# Substitutions in a nanobody designed against PqqD

The target was coenzyme PQQ synthesis protein D (PqqD) from Actinomycetes. The site addressed by the nanobody lay mainly along one helix near the target's C-terminus.

Target sequence: MLQLRDGVQRVTTAGSALLFDTRSGGYFTLNPTAATVLDTLAETGDPGSAAARLAATYGIDAARATADVTALTIRMTELHLVEDR

Starting nanobody: EVKLVESGGGLVQPGGSLRLSCAASGRNLSDFIMGWYRQTPGKQRDLVAGISSYDTTLYGDSVKGRFTISRDNTKNTVYLQMNSLKPEDTAVYYCAAIDLDPDDNDFITYWGQGTQVTVSS

Folding the sequences together gives this model.
Amino acid sequence: MLQLRDGVQRVTTAGSALLFDTRSGGYFTLNPTAATVLDTLAETGDPGSAAARLAATYGIDAARATADVTALTIRMTELHLVEDR
Amino acid sequence: EVKLVESGGGLVQPGGSLRLSCAASGRNLSDFIMGWYRQTPGKQRDLVAGISSYDTTLYGDSVKGRFTISRDNTKNTVYLQMNSLKPEDTAVYYCAAIDLDPDDNDFITYWGQGTQVTVSS
């Protein structure tokens, strides 16, 4: 199940989301699409649920939504923001 | 533009193994997050496995521990090793290349034509 790494905090600002990494002091802004993916993964741990929510919320093709979730999840992992537990 | 050609699908008995290949041409694999997805009739494409140019991997929960994604940059090819196959793994398997445009979060995804995997007793 994918979760935020210890030391990474989600902060909501005026219509945006921000991840703050307390270990490095770095921050990452999340556009609405990335925030939706992160939030759904945090709630369900399921990329399929994240893809369905993207497709429904933004009216995009389901196959594209699935690919977008994959790319966003891998990038968050490479930036050390999430981990598979 | 990148062109993706899947191969290696077929009919296999439960518990068997199969290796899918996805050969890329036109651009290097290092430009993309590569992935395998599968689709059964009436359902959406589900993530099977993804791999970045840094070898970061992601697996769908139902295949974790049984399937392994890998890549060979010298052959510009991504592989999916499928072990301990089950009837529920029956699907059309698609290779995808996801272009990481740093200026826009709307990624461009290139799809192969798909290869059928059938697991039946």

All structures and effects described here were predicted and assessed at the interface by computation, not measured. Residues are numbered sequentially along each chain, not by an antibody scheme.

In the starting model, nanobody framework residues Y37, R45, L47 and W111 covered the helix from target A63 to T70. Binder I33 (CDR1), L58 (CDR2), and I98 and F107 (CDR3) lay against its middle, while CDR2 residues S52, Y54 and T56 surrounded target E78. Each variant was compared with its parent, the best design up to that point.

## P102E

P102E in CDR3 raised computed binding and was carried forward. The proline had made no consistent contact, whereas the glutamate just reached target R75. A distant salt bridge between binder K64 and target D84 disappeared. An acidic group near the arginine may have helped, although so slight a contact did not establish the cause.

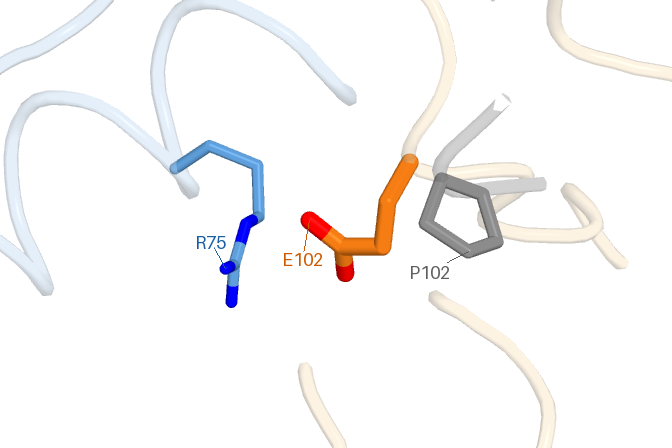
P102E beside target R75, with the old side chain in gray, the new one in orange and target residues in blue. The close-ups each come from a single predicted structure, whose polar contacts are dashed; only those that persist from model to model count as bonds in the text.

## T56S

The CDR2 variant T56S scored below the parent. Threonine had rested against target I74, T77 and E78 and hydrogen-bonded to E78. Serine kept both interactions with E78 but lost I74 and T77, suggesting that the threonine methyl group supplied useful packing in this parent.

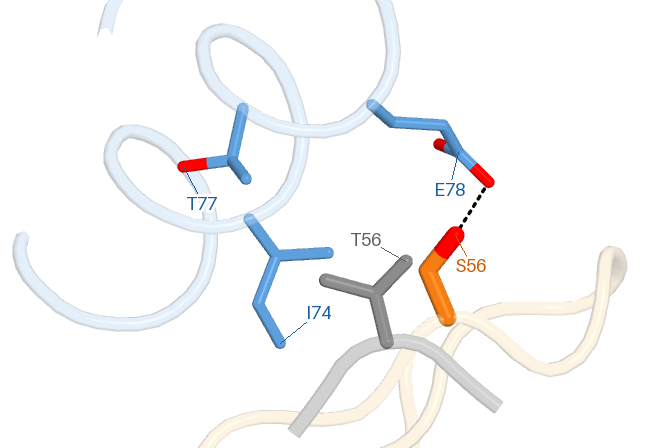
T56S with target I74, T77 and E78.

## I33E

With I33E in CDR1, computed binding went down sharply. Isoleucine had covered target A71, I74 and R75, and the variant could not be placed reliably on the target. Burying a carboxylate against this largely nonpolar patch was probably costly, even with an arginine nearby.

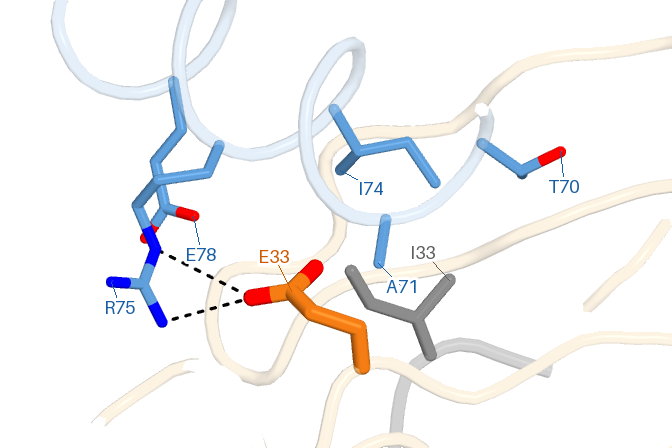
I33E with target T70, A71, I74, R75 and E78.

## T56H

T56H lowered computed binding. Histidine still lay against target E78, but lacked the threonine's hydrogen bond to it and its contacts with target I74 and T77. Binder L58 also lost contact with target T70. The imidazole ring apparently could not stand in for a compact, hydroxyl-bearing side chain.

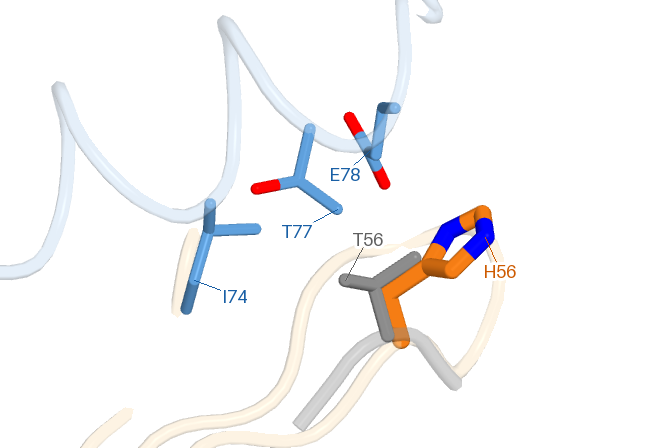
T56H with target I74, T77 and E78.

## I51V and T56R

The CDR2 pair I51V and T56R scored far below the parent and gave no dependable model of the complex. Binder I51 had only grazed target I74, whereas T56 had supplied both packing and a hydrogen bond. A long arginine at position 56 was therefore the likelier cause, but the substitutions were not tested separately.

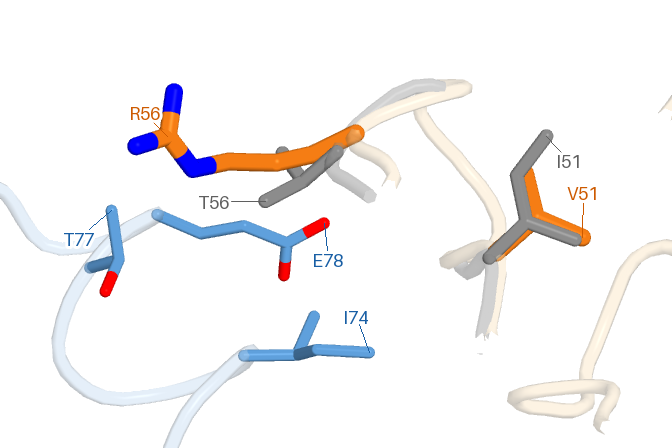
I51V and T56R with target I74, T77 and E78.

## G50N

Computed binding fell steeply with G50N in CDR2. The glycine had been in marginal contact with target T70 and I74, and the variant's binding geometry was uncertain. The helix may have passed too close to accommodate a polar amide where there had been no side chain.

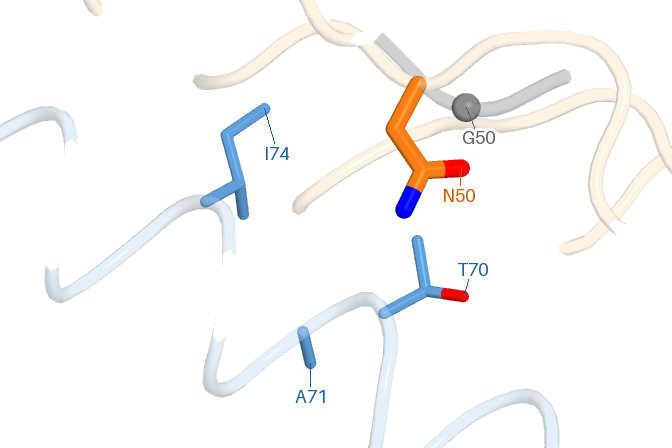
G50N with target T70, A71 and I74.

## I98L

I98L in CDR3 scored below the parent. Leucine contacted target A67 and A71, just as isoleucine had, but binder T109 no longer lay against A67. Because the two side chains are isomers, the result suggested that the position of the branch mattered to the local fit.

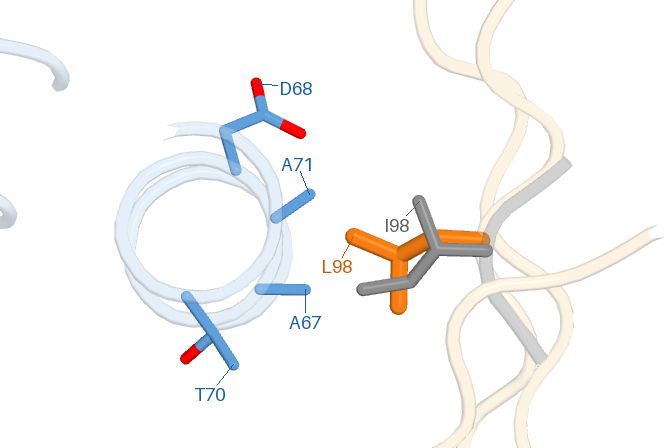
I98L with target A67, D68, T70 and A71.

## I33W and I51Y

Combining I33W in CDR1 with I51Y in CDR2 sent computed binding far down. In the parent, binder I33 had fitted against target A71, I74 and R75, with binder I51 at the edge of target I74. No reliable arrangement emerged for the variant. The aromatic rings may have crowded the interface, though neither could be blamed individually.

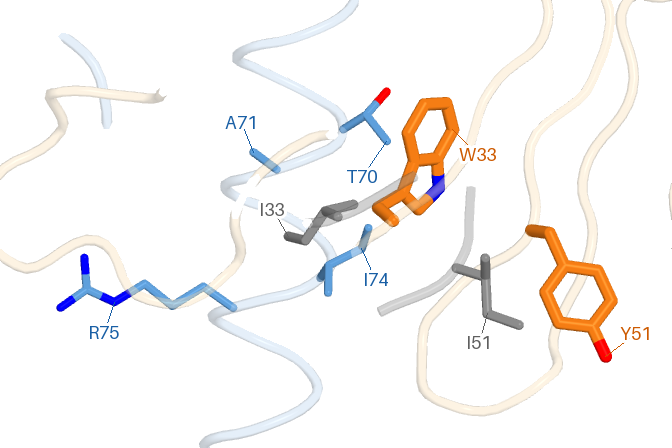
I33W and I51Y with target T70, A71, I74 and R75.

## I98F

The I98F variant scored far below the parent. Isoleucine had sat on target A67 and A71, whereas the phenylalanine complex was too uncertain for contacts to be assigned. Together with I98L, this suggested that hydrophobicity alone was insufficient and that the surface over the two alanines favored the shape of isoleucine.

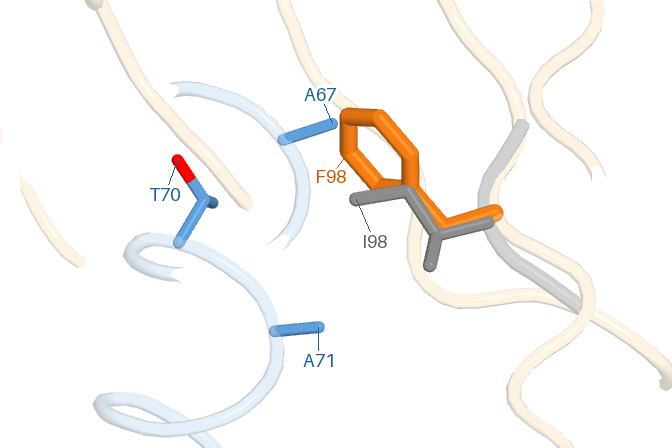
I98F with target A67, T70 and A71.

## F107I

Computed binding went up with F107I in CDR3, which joined P102E in the parent. Isoleucine kept the phenylalanine's contacts with target D68 and L72 but gave up A71, which binder L100 now reached. Binder D103 and N105 gained backbone hydrogen bonds to target T29 and N31, respectively, while binder D106 lost a salt bridge with target R64. The smaller side chain may have let CDR3 settle against the strand and loop beside the helix.

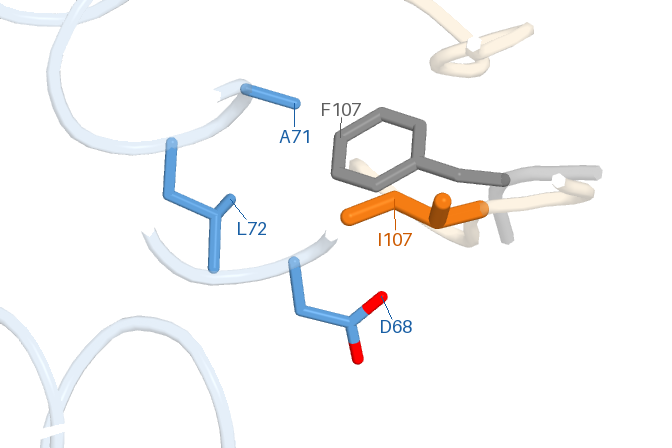
F107I with target D68, A71 and L72.

## Y54R and E102Q

Y54R in CDR2 together with E102Q in CDR3 left computed binding essentially unchanged, and the parent was retained. Arginine lay against target E78 as tyrosine had, without forming a salt bridge. Glutamine, like glutamate, only brushed target R75. The similar contacts matched the outcome, although opposing effects could have cancelled.

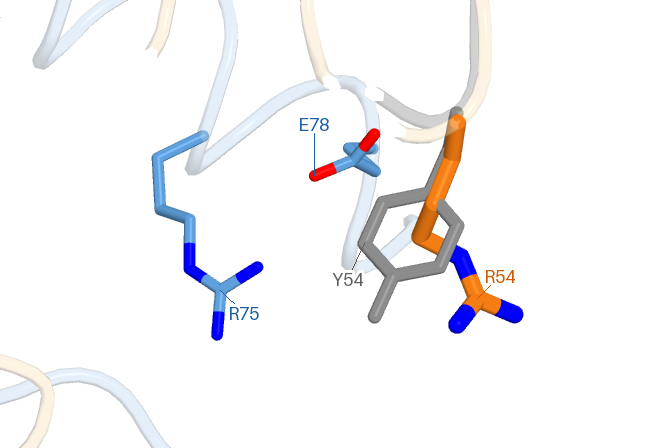
Y54R with target R75 and E78.

## T56S in the F107I background

In the parent carrying F107I, T56S scored about level and was not adopted. Serine again preserved the hydrogen bond and packing with target E78 while losing target I74. This parent's threonine, however, no longer contacted target T77, so there may have been less to lose by removing its methyl group.

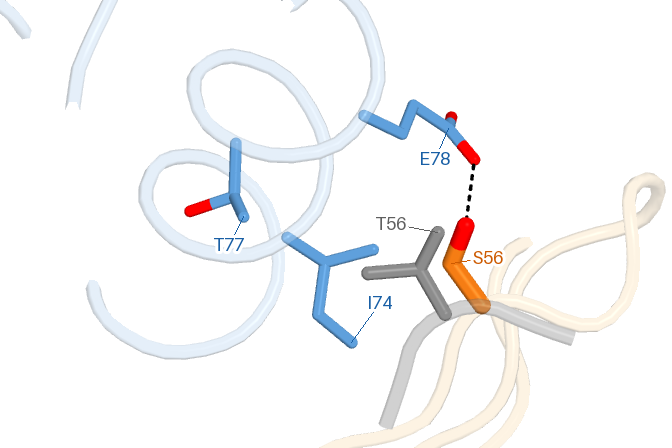
T56S with target I74, T77 and E78.

## G50A and L100F

G50A in CDR2 and L100F in CDR3 together made no appreciable difference to computed binding, and neither was kept. Alanine, like glycine, only skimmed target T70 and I74. Phenylalanine added target F28 and L72 to the leucine's contacts with A71 and R75, and binder E102 moved against target R75.

Elsewhere, binder I98 exchanged target A71 for T70, and binder Y37 and L47 lost their packing against target A67 and T70, respectively. The gains around CDR3 may have been offset by the losses along the framework.

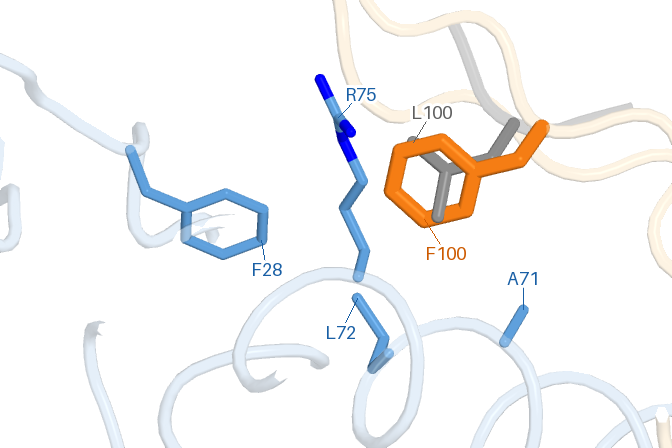
L100F with target F28, A71, L72 and R75.

## S52R and D103H

The variant with S52R in CDR2 and D103H in CDR3 scored below the parent. Arginine replaced the serine's hydrogen bond to target E78 with a salt bridge, but binder Y54 lost its packing against that glutamate and binder T56 its hydrogen bond. Histidine made no consistent contact, and the backbone hydrogen bonds from binder positions 103 and 105 to target T29 and N31 disappeared.

New packing of binder I98 and E102 against target T70 and R75 apparently did not compensate. Either substitution could have caused the decline.

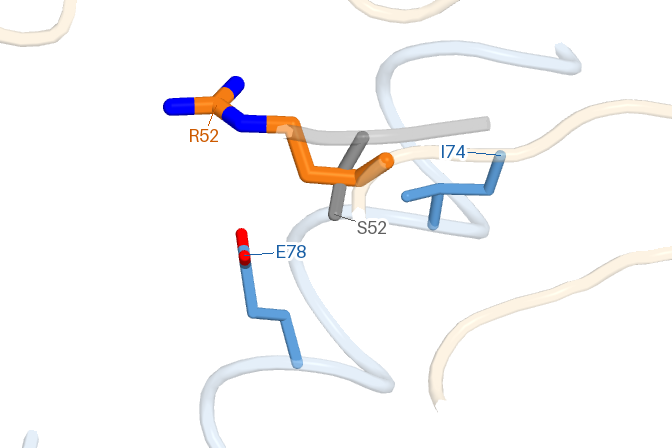
S52R with target I74 and E78.

## Y54R and D104T

Y54R paired with the CDR3 substitution D104T scored above the parent, and both were carried forward. Arginine kept the tyrosine's packing against target E78 and this time added a salt bridge, despite lying near the like charge of target R75. Threonine preserved the aspartate's backbone hydrogen bond to target N31. Binder E102 and N105 gained packing against target R75 and L72, respectively.

The salt bridge and closer CDR3 packing may both have contributed. Neither substitution was tested alone, and Y54R had brought no gain alongside E102Q.

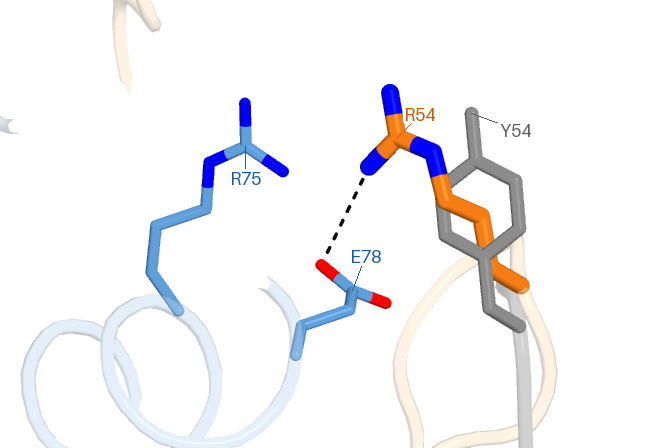
Y54R with target R75 and E78.

## T104G

T104G produced a large drop in computed binding. The backbone hydrogen bond to target N31 was lost, leaving glycine in only glancing contact with target N31 and L72. Binder I98 and E102 also lost their packing against target A71 and R75, and binder R54 no longer lay near R75. Since both aspartate and threonine had supported the hydrogen bond, glycine's flexibility may have destabilized the loop conformation that presented it.

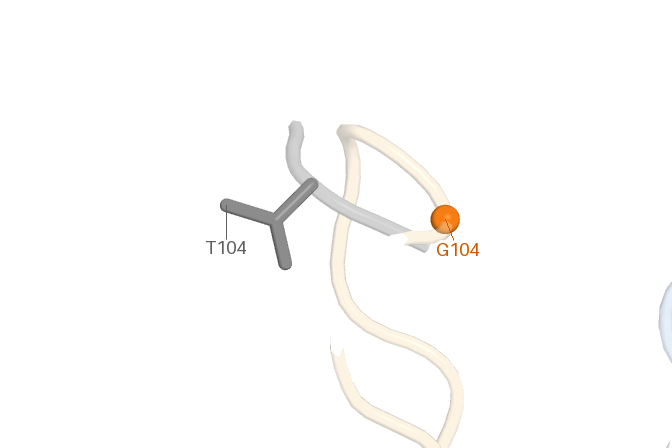
T104G, with the old binder laid onto the new pose and no target residue close enough to be drawn.

## The final design

The best design carried Y54R, P102E, D104T and F107I. It scored far above the starting nanobody, and its interface was predicted with confidence.

Final nanobody: EVKLVESGGGLVQPGGSLRLSCAASGRNLSDFIMGWYRQTPGKQRDLVAGISSRDTTLYGDSVKGRFTISRDNTKNTVYLQMNSLKPEDTAVYYCAAIDLDEDTNDIITYWGQGTQVTVSS

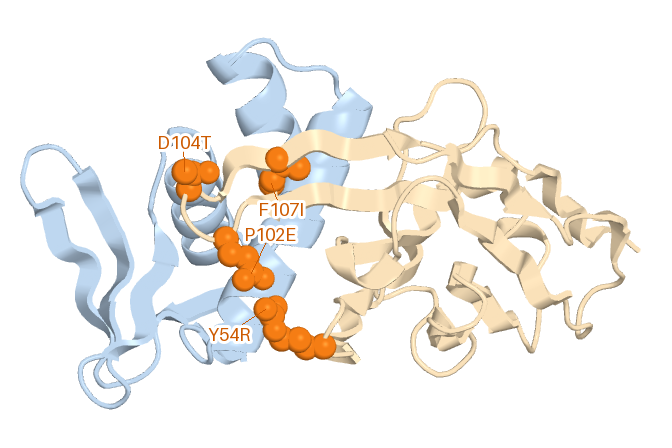
The final complex, with the target in pale blue, the binder in pale orange and the side chains that differ from the start as orange spheres.

In this model, binder R54 and E102 formed salt bridges with target E78 and R75, respectively. Binder residues D103 to D106 extended the interface beyond the helix to target F28, T29 and N31.

## What the predictions favored against PqqD

The predictions favored aliphatic side chains of moderate size against the helix face formed by target A67, A71, L72 and I74. Isoleucine was the best residue tried at binder positions 33, 98 and 107. Binder Y37, R45, L47, L58 and W111 also contacted the helix but were never varied.

Around target E78, the favored arrangement had small hydroxyl-bearing residues at binder positions 52 and 56, with threonine at 56 matching or exceeding serine. Binder R54 was favored in combination with T104, and glutamate was preferred to proline at binder position 102, near target R75. The best models also kept the backbone of binder residues 103 to 105 hydrogen-bonded to target T29 and N31.

The predictions argued against a negative charge at binder position 33, asparagine at 50, histidine at 56, leucine or phenylalanine at 98, and glycine at 104. Pairs that placed aromatic rings at 33 and 51, or included arginine at 52 or 56, were also disfavored. Larger side chains offered no computed advantage when their new contacts came at the expense of existing ones.